The target is a thioredoxin-like protein from Polychytrium aggregatum.

Target sequence: MAEAFVKTTVESHTVVVFGKSHCPYTQKAKKLLADAGIKFHQVDLDTMDTGAAIQTFLETSTNLKGVPNVWVKDKHFGDDGDVEEQVQKDKSFFV

Starting antibody Fv, numbered sequentially along each chain: VH: QVQLVQSGAEVKKPGASVKVSCKASGYTFDDYVIVWVRQAPGQGLEWMGDLNPYRGRGFYSENFKGRVTMTRDTSTSTVYMELSSLRSEDTAVYYCARGVLDSLLLDHWGQGTLVTVSS VL: DIQMTQSPSSLSASVGDRVTITCQASQDIYNQLSWYQQKPGKAPKLLIYYADRLEDGVPSRFSGSGSGQDYTLTISSLQPEDFATYYCLQNLNLPLTFGQGTKLEIK

Folding the sequences together gives this model.
Amino acid sequence: MAEAFVKTTVESHTVVVFGKSHCPYTQKAKKLLADAGIKFHQVDLDTMDTGAAIQTFLETSTNLKGVPNVWVKDKHFGDDGDVEEQVQKDKSFFV
Amino acid sequence: QVQLVQSGAEVKKPGASVKVSCKASGYTFDDYVIVWVRQAPGQGLEWMGDLNPYRGRGFYSENFKGRVTMTRDTSTSTVYMELSSLRSEDTAVYYCARGVLDSLLLDHWGQGTLVTVSS
Amino acid sequence: DIQMTQSPSSLSASVGDRVTITCQASQDIYNQLSWYQQKPGKAPKLLIYYADRLEDGVPSRFSGSGSGQDYTLTISSLQPEDFATYYCLQNLNLPLTFGQGTKLEIK
Repeated sequence: MAEAFVKTTVESHTVVVFGKSHCPYTQKAKKLLADAGIKFHQVDLDTMDTGAAIQTFLETSTNLKGVPNVWVKDKHFGDDGDVEEQVQKDKSFFV
Repeated sequence: QVQLVQSGAEVKKPGASVKVSCKASGYTFDDYVIVWVRQAPGQGLEWMGDLNPYRGRGFYSENFKGRVTMTRDTSTSTVYMELSSLRSEDTAVYYCARGVLDSLLLDHWGQGTLVTVSS
Repeated sequence: DIQMTQSPSSLSASVGDRVTITCQASQDIYNQLSWYQQKPGKAPKLLIYYADRLEDGVPSRFSGSGSGQDYTLTISSLQPEDFATYYCLQNLNLPLTFGQGTKLEIK
């Protein structure tokens, strides 16, 4: 269930942000992407009954604790710090 | 029992640097963020930045960008905050606080470190 | 950045009084607000999180309320140990921002 949801979601969108609706680091990642003109699909785990199970799957499969957990082109990318670095380096990576 | 123990008071001259330590105990070091907050005499609280000890990466307030660096040593469960190019207005008590993952709630605080910058 | 405006800046009250302190955010913060107590020479101590949830070990005379942009800390019957400075903090966005503080004094 959690694995299938994640796989379907990341296959359907170039950039996916698994986050929480009121997490300051999730807000930072979303703002960085938006300010750079990068479209992204947002999944707010705190609004979903399955959100805790999805977060556990993400943490165990990616070794990234917490949110945001960002995926680009069907591959795990990183957190808000990784987004910040990549936008500064070359934002075309996200297209 | 969660504890954050900070290094002792410092007296510095303008232009110098200061490095304050914050030793964490009583919890899994990598599971929480460490946030730095300062308080000038008679003033309120000001967020300086935070460090994710799992990633070793800091995020800094624009007010301090270029002058502040945060690092950690996982073997000693210690976070460091270094502030360079000190000015008299940097005279303050510097606190570390533990931030709950994802919410960044500051649920435990160090005792504070007075840094005095005298002209 | 989200600005937090706290009022009053200072307040004199007697033991046993009911006191209220307010905090206004410059935008909706969706209950991502915490309250801290700071006594002279001491670090801040968490009292209330998520606007209305009492931290373990904090006396029940402390309560929080509010939503949107407007939040309140209430002490229902003031005790001698409650004379301190109180700060609100928004946890929605970086940079984290505090209210400027409310100093609660005896009488």

All structures and outcomes here are computed predictions, and none has been confirmed by experiment.

Trial 1. After VL Asn93→Ser in CDR-L3, the binder is predicted to have about the same affinity as the starting design, which remains the running best. Asn93 only grazes target Pro24 and Gln27, and serine grazes Pro24 alone. Shortening a side chain that contributes so little seems to cost nothing.

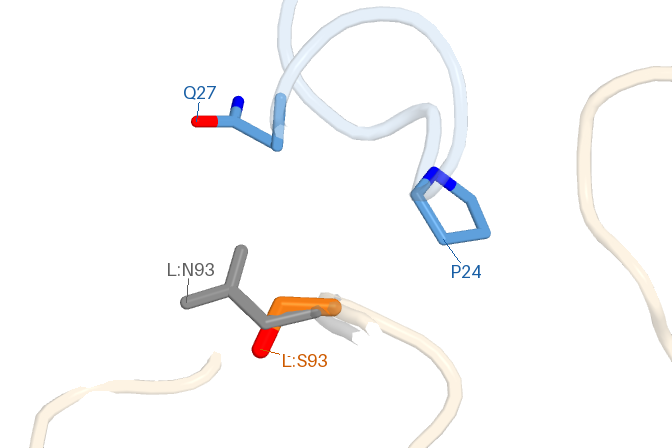
VL Asn93→Ser beside target Pro24 and Gln27, with the old side chain in gray, the new one in orange and target residues in blue. The close-ups each come from a single predicted structure, whose polar contacts are dashed; the text follows the consensus of the predictions, so the two can differ.

Trial 2. Introduced together, VH Asp30→Gln and VH Asp102→Ile produce a large loss in predicted binding. Asp30, in CDR-H1, only brushes target Lys65. Asp102, in CDR-H3, forms a salt bridge with target Lys20, hydrogen-bonds to Gln55 and the Val67 backbone, and packs against Lys20, Gly66 and Val67. The variant cannot be placed reliably on the target, so its contacts are unknown. Isoleucine's lack of a charged or polar group makes it the likelier cause. Both mutations are dropped.

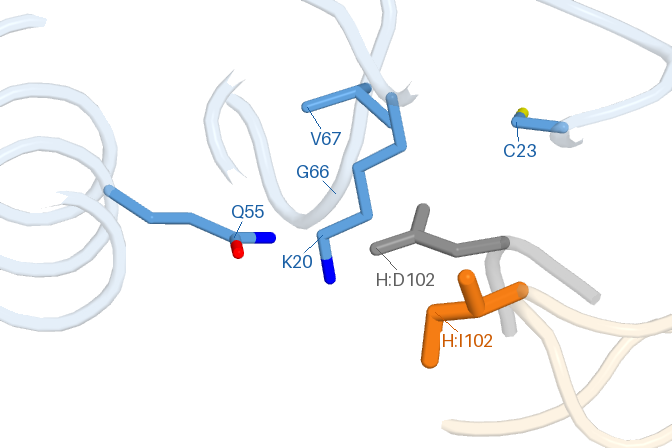
VH Asp102→Ile, laid onto the earlier design's pose, with target Lys20, Cys23, Gln55, Gly66 and Val67.

Trial 3. Between the running best and a variant with VL Gln32→Tyr, Leu92→Tyr and Asn93→Asp, the better predicted binder is the running best, by far. Tyr32 in CDR-L1 keeps glutamine's packing on target His22. Tyr92 loses leucine's hold on that ring and merely skims target Ser21, Cys23, Pro24 and Gln27, while Asp93 stays peripheral. VL Tyr30 also comes off His22, suggesting that the added bulk disturbs the cluster around the histidine.

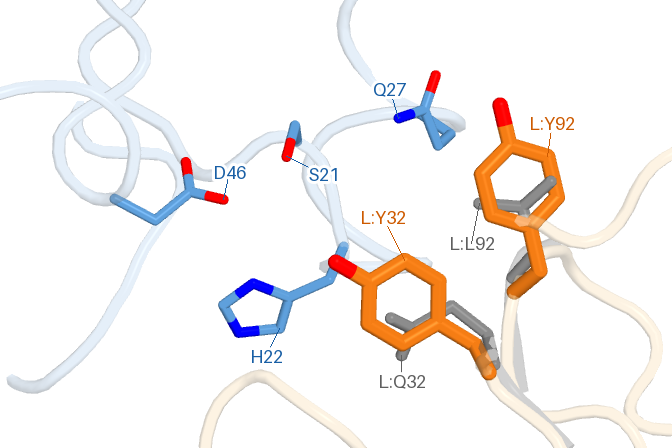
VL Leu92→Tyr and Gln32→Tyr with target Ser21, His22, Gln27 and Asp46.

Trial 4. What VH Asp50→Ala produces is much weaker predicted binding. This CDR-H2 aspartate hydrogen-bonds to and packs against Tyr25, on a target helix. Alanine hardly reaches the tyrosine and has no side-chain acceptor to offer its hydroxyl. As the only mutation, it isolates Asp50 as important, and the aspartate stays.

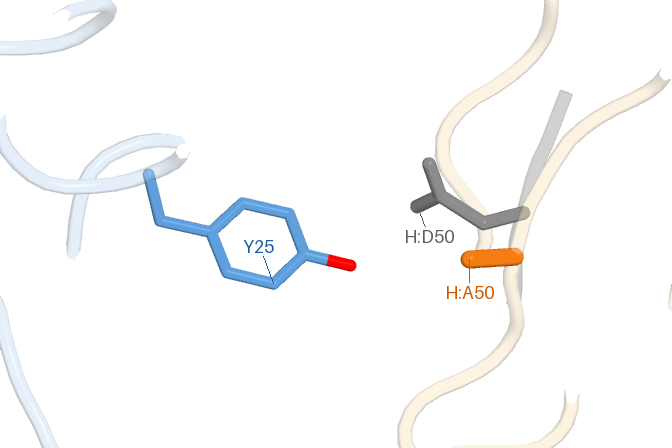
VH Asp50→Ala beside target Tyr25.

Trial 5. The short version for VH Tyr54→His, Arg55→Gly and Leu104→Phe: much worse predicted binding. In CDR-H2, His54 trades tyrosine's hydrogen bond to the target Asn63 backbone for packing on Leu64. Arg55 packs on target Leu64 and forms salt bridges with Asp79 and Asp82, whereas glycine makes no lasting contact. In CDR-H3, Phe104 lies against target Pro24 and Tyr25 as leucine does. The lost salt bridges are a plausible cause, though the three mutations are not separated. None is kept.

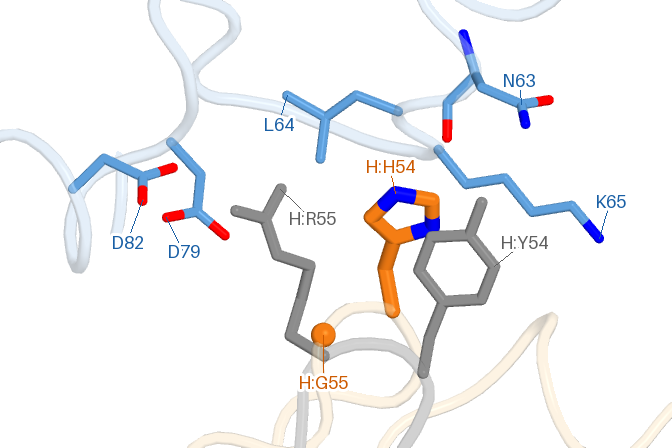
VH Tyr54→His and Arg55→Gly with target Asn63, Leu64, Lys65, Asp79 and Asp82.

Trial 6. After VH Arg57→Lys and VL Leu94→Val, the binder is expected to lose affinity relative to the running best. Arg57, in CDR-H2, packs on target Gly81 and pairs with Asp82 and Glu85. Lysine pairs with Asp79 and Asp82 but gives up the packing, perhaps for want of arginine's flat guanidinium group. Val94, in CDR-L3, contacts target Tyr25 and Lys28 where leucine covers Pro24 and Tyr25. Either shift could account for the loss, and both are discarded.

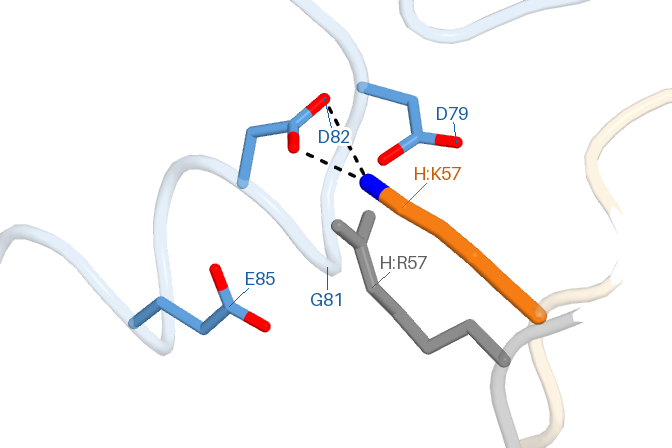
VH Arg57→Lys with target Asp79, Gly81, Asp82 and Glu85.

Trial 7. Introduced into the running best, VH Asp102→Asn and VL Asn93→Gln produce a large drop in modelled binding. Asn102 keeps the packing and backbone hydrogen bond at target Val67 but loses Lys20, Gln55 and Gly66. Gln93 only grazes target Pro24, much as serine does in trial 1. Asparagine is nearly the same shape as aspartate, so the missing negative charge is the probable explanation.

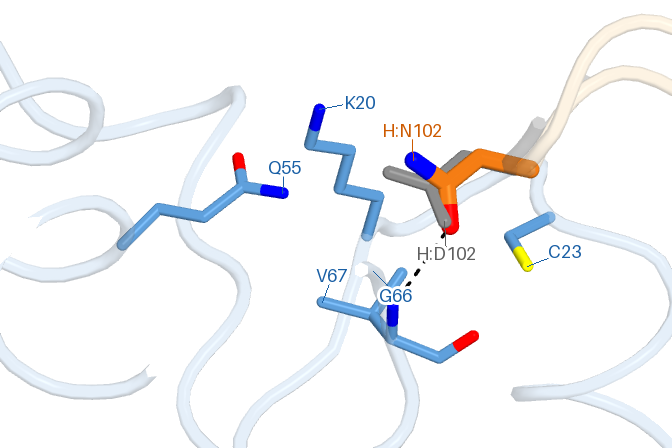
VH Asp102→Asn with target Lys20, Cys23, Gln55, Gly66 and Val67.

Trial 8. Between the running best and a variant with VH Asp50→Asn and VL Leu92→Pro, the predictions strongly favor the running best. No dependable model of the variant's complex emerges, leaving no new contacts to examine. Asparagine removes the charge facing target Tyr25, while proline replaces a side chain resting on target His22 and may distort CDR-L3. Either could be responsible.

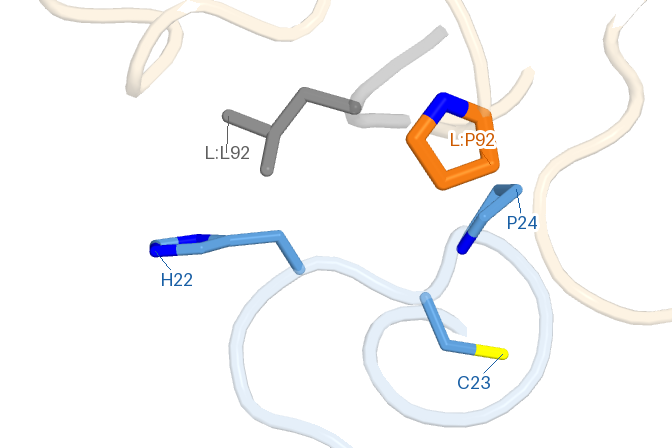
VL Leu92→Pro, overlaid on the earlier design's pose, with target His22, Cys23 and Pro24.

Trial 9. What VH Arg57→Leu, VL Asn91→Trp and VL Asn93→Phe produce together is weaker predicted binding. Leu57 gives up the salt bridges and Gly81 packing, and only brushes target Asp79. Trp91 in CDR-L3 is marginal, like the asparagine it replaces. Phe93 gains packing on target Gln27, and VL Gln32 gains a hydrogen bond to the target His22 backbone. These gains apparently cannot offset a hydrophobic residue facing an acidic patch, and the set is dropped.

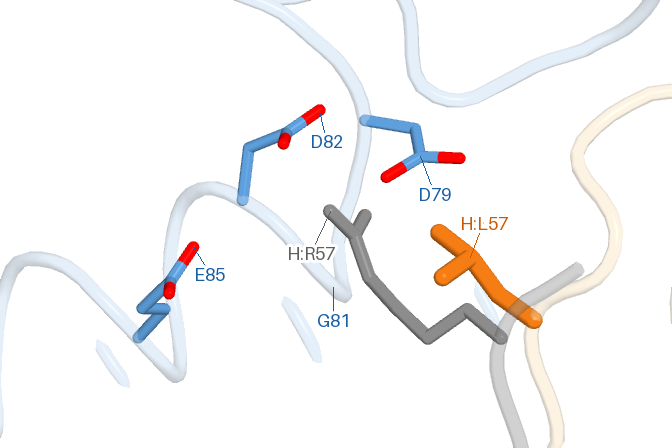
VH Arg57→Leu with target Asp79, Gly81, Asp82 and Glu85.

Trial 10. The short version for VH Asp31→Phe and Asp102→Glu: likely worse binding. In CDR-H1, Phe31 replaces a salt bridge to target Lys65 with packing alone. Glu102 retains all of aspartate's contacts, but its longer side chain brings negative charge close to target Glu59. The decline is milder than in trials with a neutral residue at VH 102, and may reflect this repulsion, the lost salt bridge or both. The two aspartates stay.

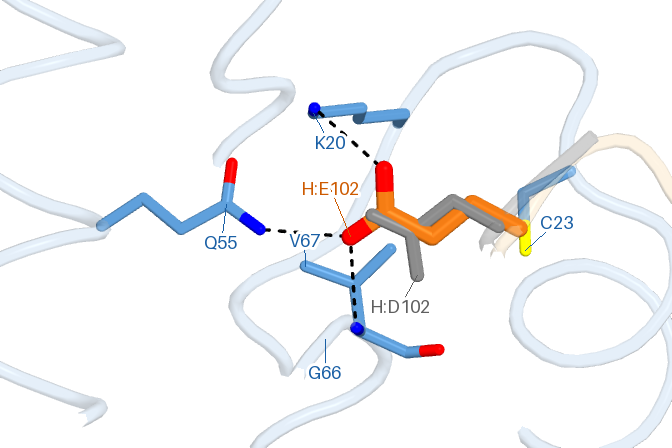
VH Asp102→Glu with target Lys20, Cys23, Gln55, Gly66 and Val67.

Trial 11. After VH Tyr54→His and VL Asn91→Phe, the binder shows a predicted gain in affinity and becomes the running best. Here His54 keeps the hydrogen bond to the target Asn63 backbone and adds packing on Lys65, so the smaller ring may suit this loop. Phe91, like asparagine, only skims target His22 and Pro24, and VL Leu94 loses its packing on Pro24. Neither mutation can take sole credit, but histidine alone now seems an unlikely cause of the loss in trial 5.

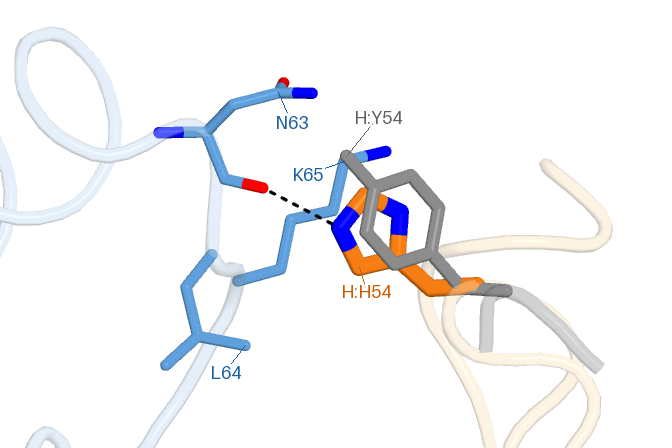
VH Tyr54→His with target Asn63, Leu64 and Lys65.

Trial 12. Introduced into the running best, VH Val33→Thr produces essentially no change in predicted binding. Both residues make only glancing contact with target Tyr25 from CDR-H1. They are similar in size and branching, and the added hydroxyl finds no partner on the target. Valine is retained.

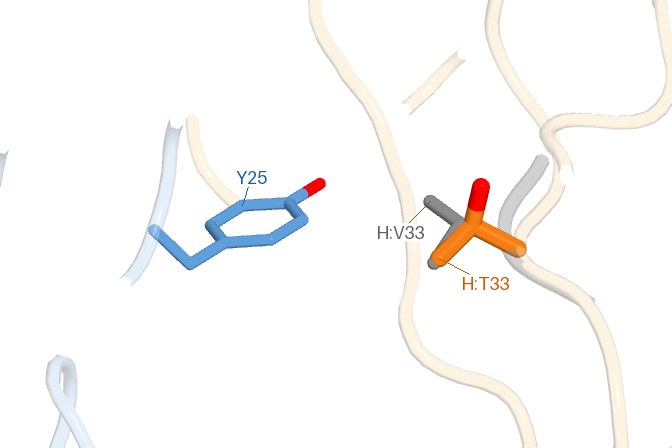
VH Val33→Thr beside target Tyr25.

Trial 13. Between the running best and its VH Leu104→Gly variant, the better predicted binder is the variant, which is carried forward. Leucine packs on target Pro24 and Tyr25, whereas glycine scarcely touches Pro24. VL Leu94, meanwhile, regains its packing on that proline. The contacts do not fully explain the gain, though removing the side chain may relieve crowding or let CDR-H3 settle more easily.

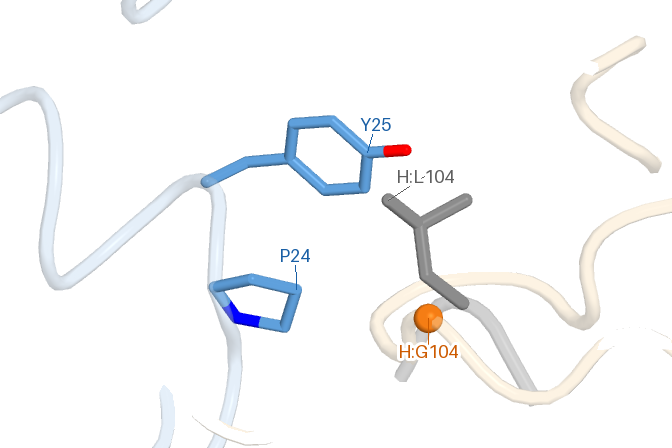
VH Leu104→Gly with target Pro24 and Tyr25.

Trial 14. What VH Val33→Thr, VH Leu101→Lys and VL Asn93→Tyr produce is tighter predicted binding, and all three join the running best. In CDR-H3, Lys101 exchanges leucine's packing on target Gly66 for a salt bridge with Glu59. Tyr93 packs on target Gln27, as phenylalanine does in trial 9, and Thr33 now packs on Tyr25. VH His54 adds packing on target Leu64 and a hydrogen bond to the Lys65 backbone, and VL Gln32 hydrogen-bonds to His22. Since threonine alone is neutral in trial 12, the lysine and tyrosine are the likelier contributors.

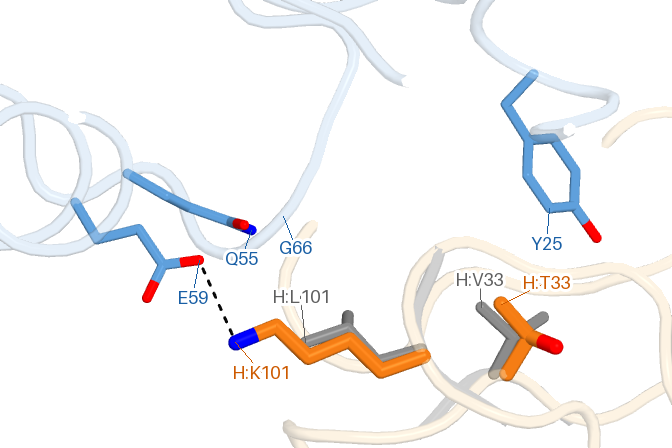
VH Leu101→Lys and Val33→Thr with target Tyr25, Gln55, Glu59 and Gly66.

Trial 15. The short version for VH Asp102→Ser, VH Gly104→Leu and VL Gln32→Arg: far worse predicted binding. Ser102 loses aspartate's whole network and only grazes target Cys23 and Pro24. Leu104 packs on target Pro24 and Tyr25 again, undoing trial 13, and Arg32 rests on His22 without the hydrogen bond. VH Asp30, Thr33 and His54 also lose contacts with target Lys65, Tyr25 and Asn63, respectively. The missing carboxylate is probably the main cause, in line with trials 2 and 7. None of the three is kept.

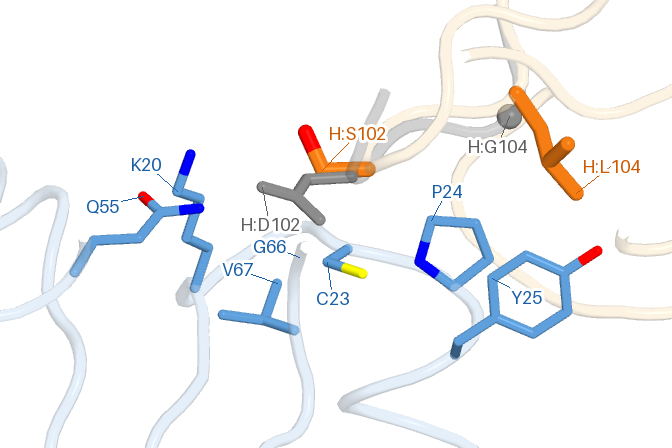
VH Asp102→Ser and Gly104→Leu with target Lys20, Cys23, Pro24, Tyr25, Gln55, Gly66 and Val67.

The overall best is the trial 14 design, which has a confidently modelled interface and is predicted to bind far better than the start. It carries VH Thr33, His54, Lys101 and Gly104, with VL Phe91 and Tyr93.

Final sequence: VH: QVQLVQSGAEVKKPGASVKVSCKASGYTFDDYTIVWVRQAPGQGLEWMGDLNPHRGRGFYSENFKGRVTMTRDTSTSTVYMELSSLRSEDTAVYYCARGVKDSGLLDHWGQGTLVTVSS VL: DIQMTQSPSSLSASVGDRVTITCQASQDIYNQLSWYQQKPGKAPKLLIYYADRLEDGVPSRFSGSGSGQDYTLTISSLQPEDFATYYCLQFLYLPLTFGQGTKLEIK

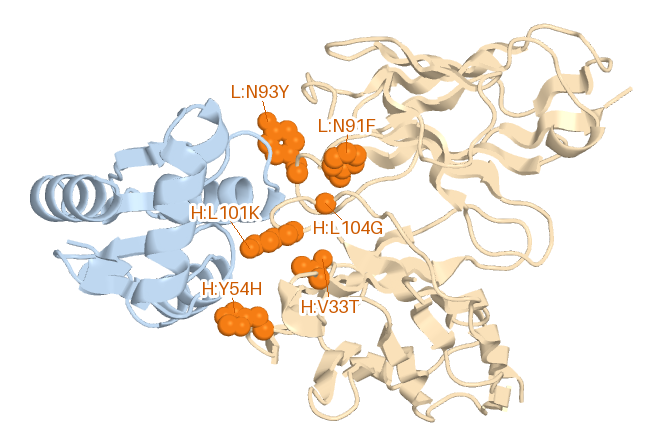
The whole final complex, with the target in pale blue, the binder in pale orange and side chains that differ from the start as orange spheres.

For this target, the predictions favor matching charges and hydrogen bonds. VH Asp102 supplies a short acidic side chain to target Lys20, Gln55 and the Val67 backbone, and VH Asp50 supplies an acceptor to Tyr25. VH Asp31 pairs with target Lys65, VH Lys101 with Glu59, and VH Arg55 and Arg57 with the acidic patch at Asp79 and Asp82. VH His54 offers a compact polar ring to the target's Asn63–Lys65 loop.

Around these, the predictions favor modest packing: VL Tyr30, Gln32 and Leu92 on target His22, VL Leu94 on Pro24 and Tyr25, and an aromatic at VL 93 against Gln27. Glycine is preferred to leucine at VH 104, despite making less contact. The changes to avoid are neutralizing VH Asp50 or Asp102, replacing either CDR-H2 arginine, lengthening the acid near target Glu59 and crowding target His22. Only the preferences at VH 50 and 104 rest on single mutations, and the others are inferred from contacts and combined changes.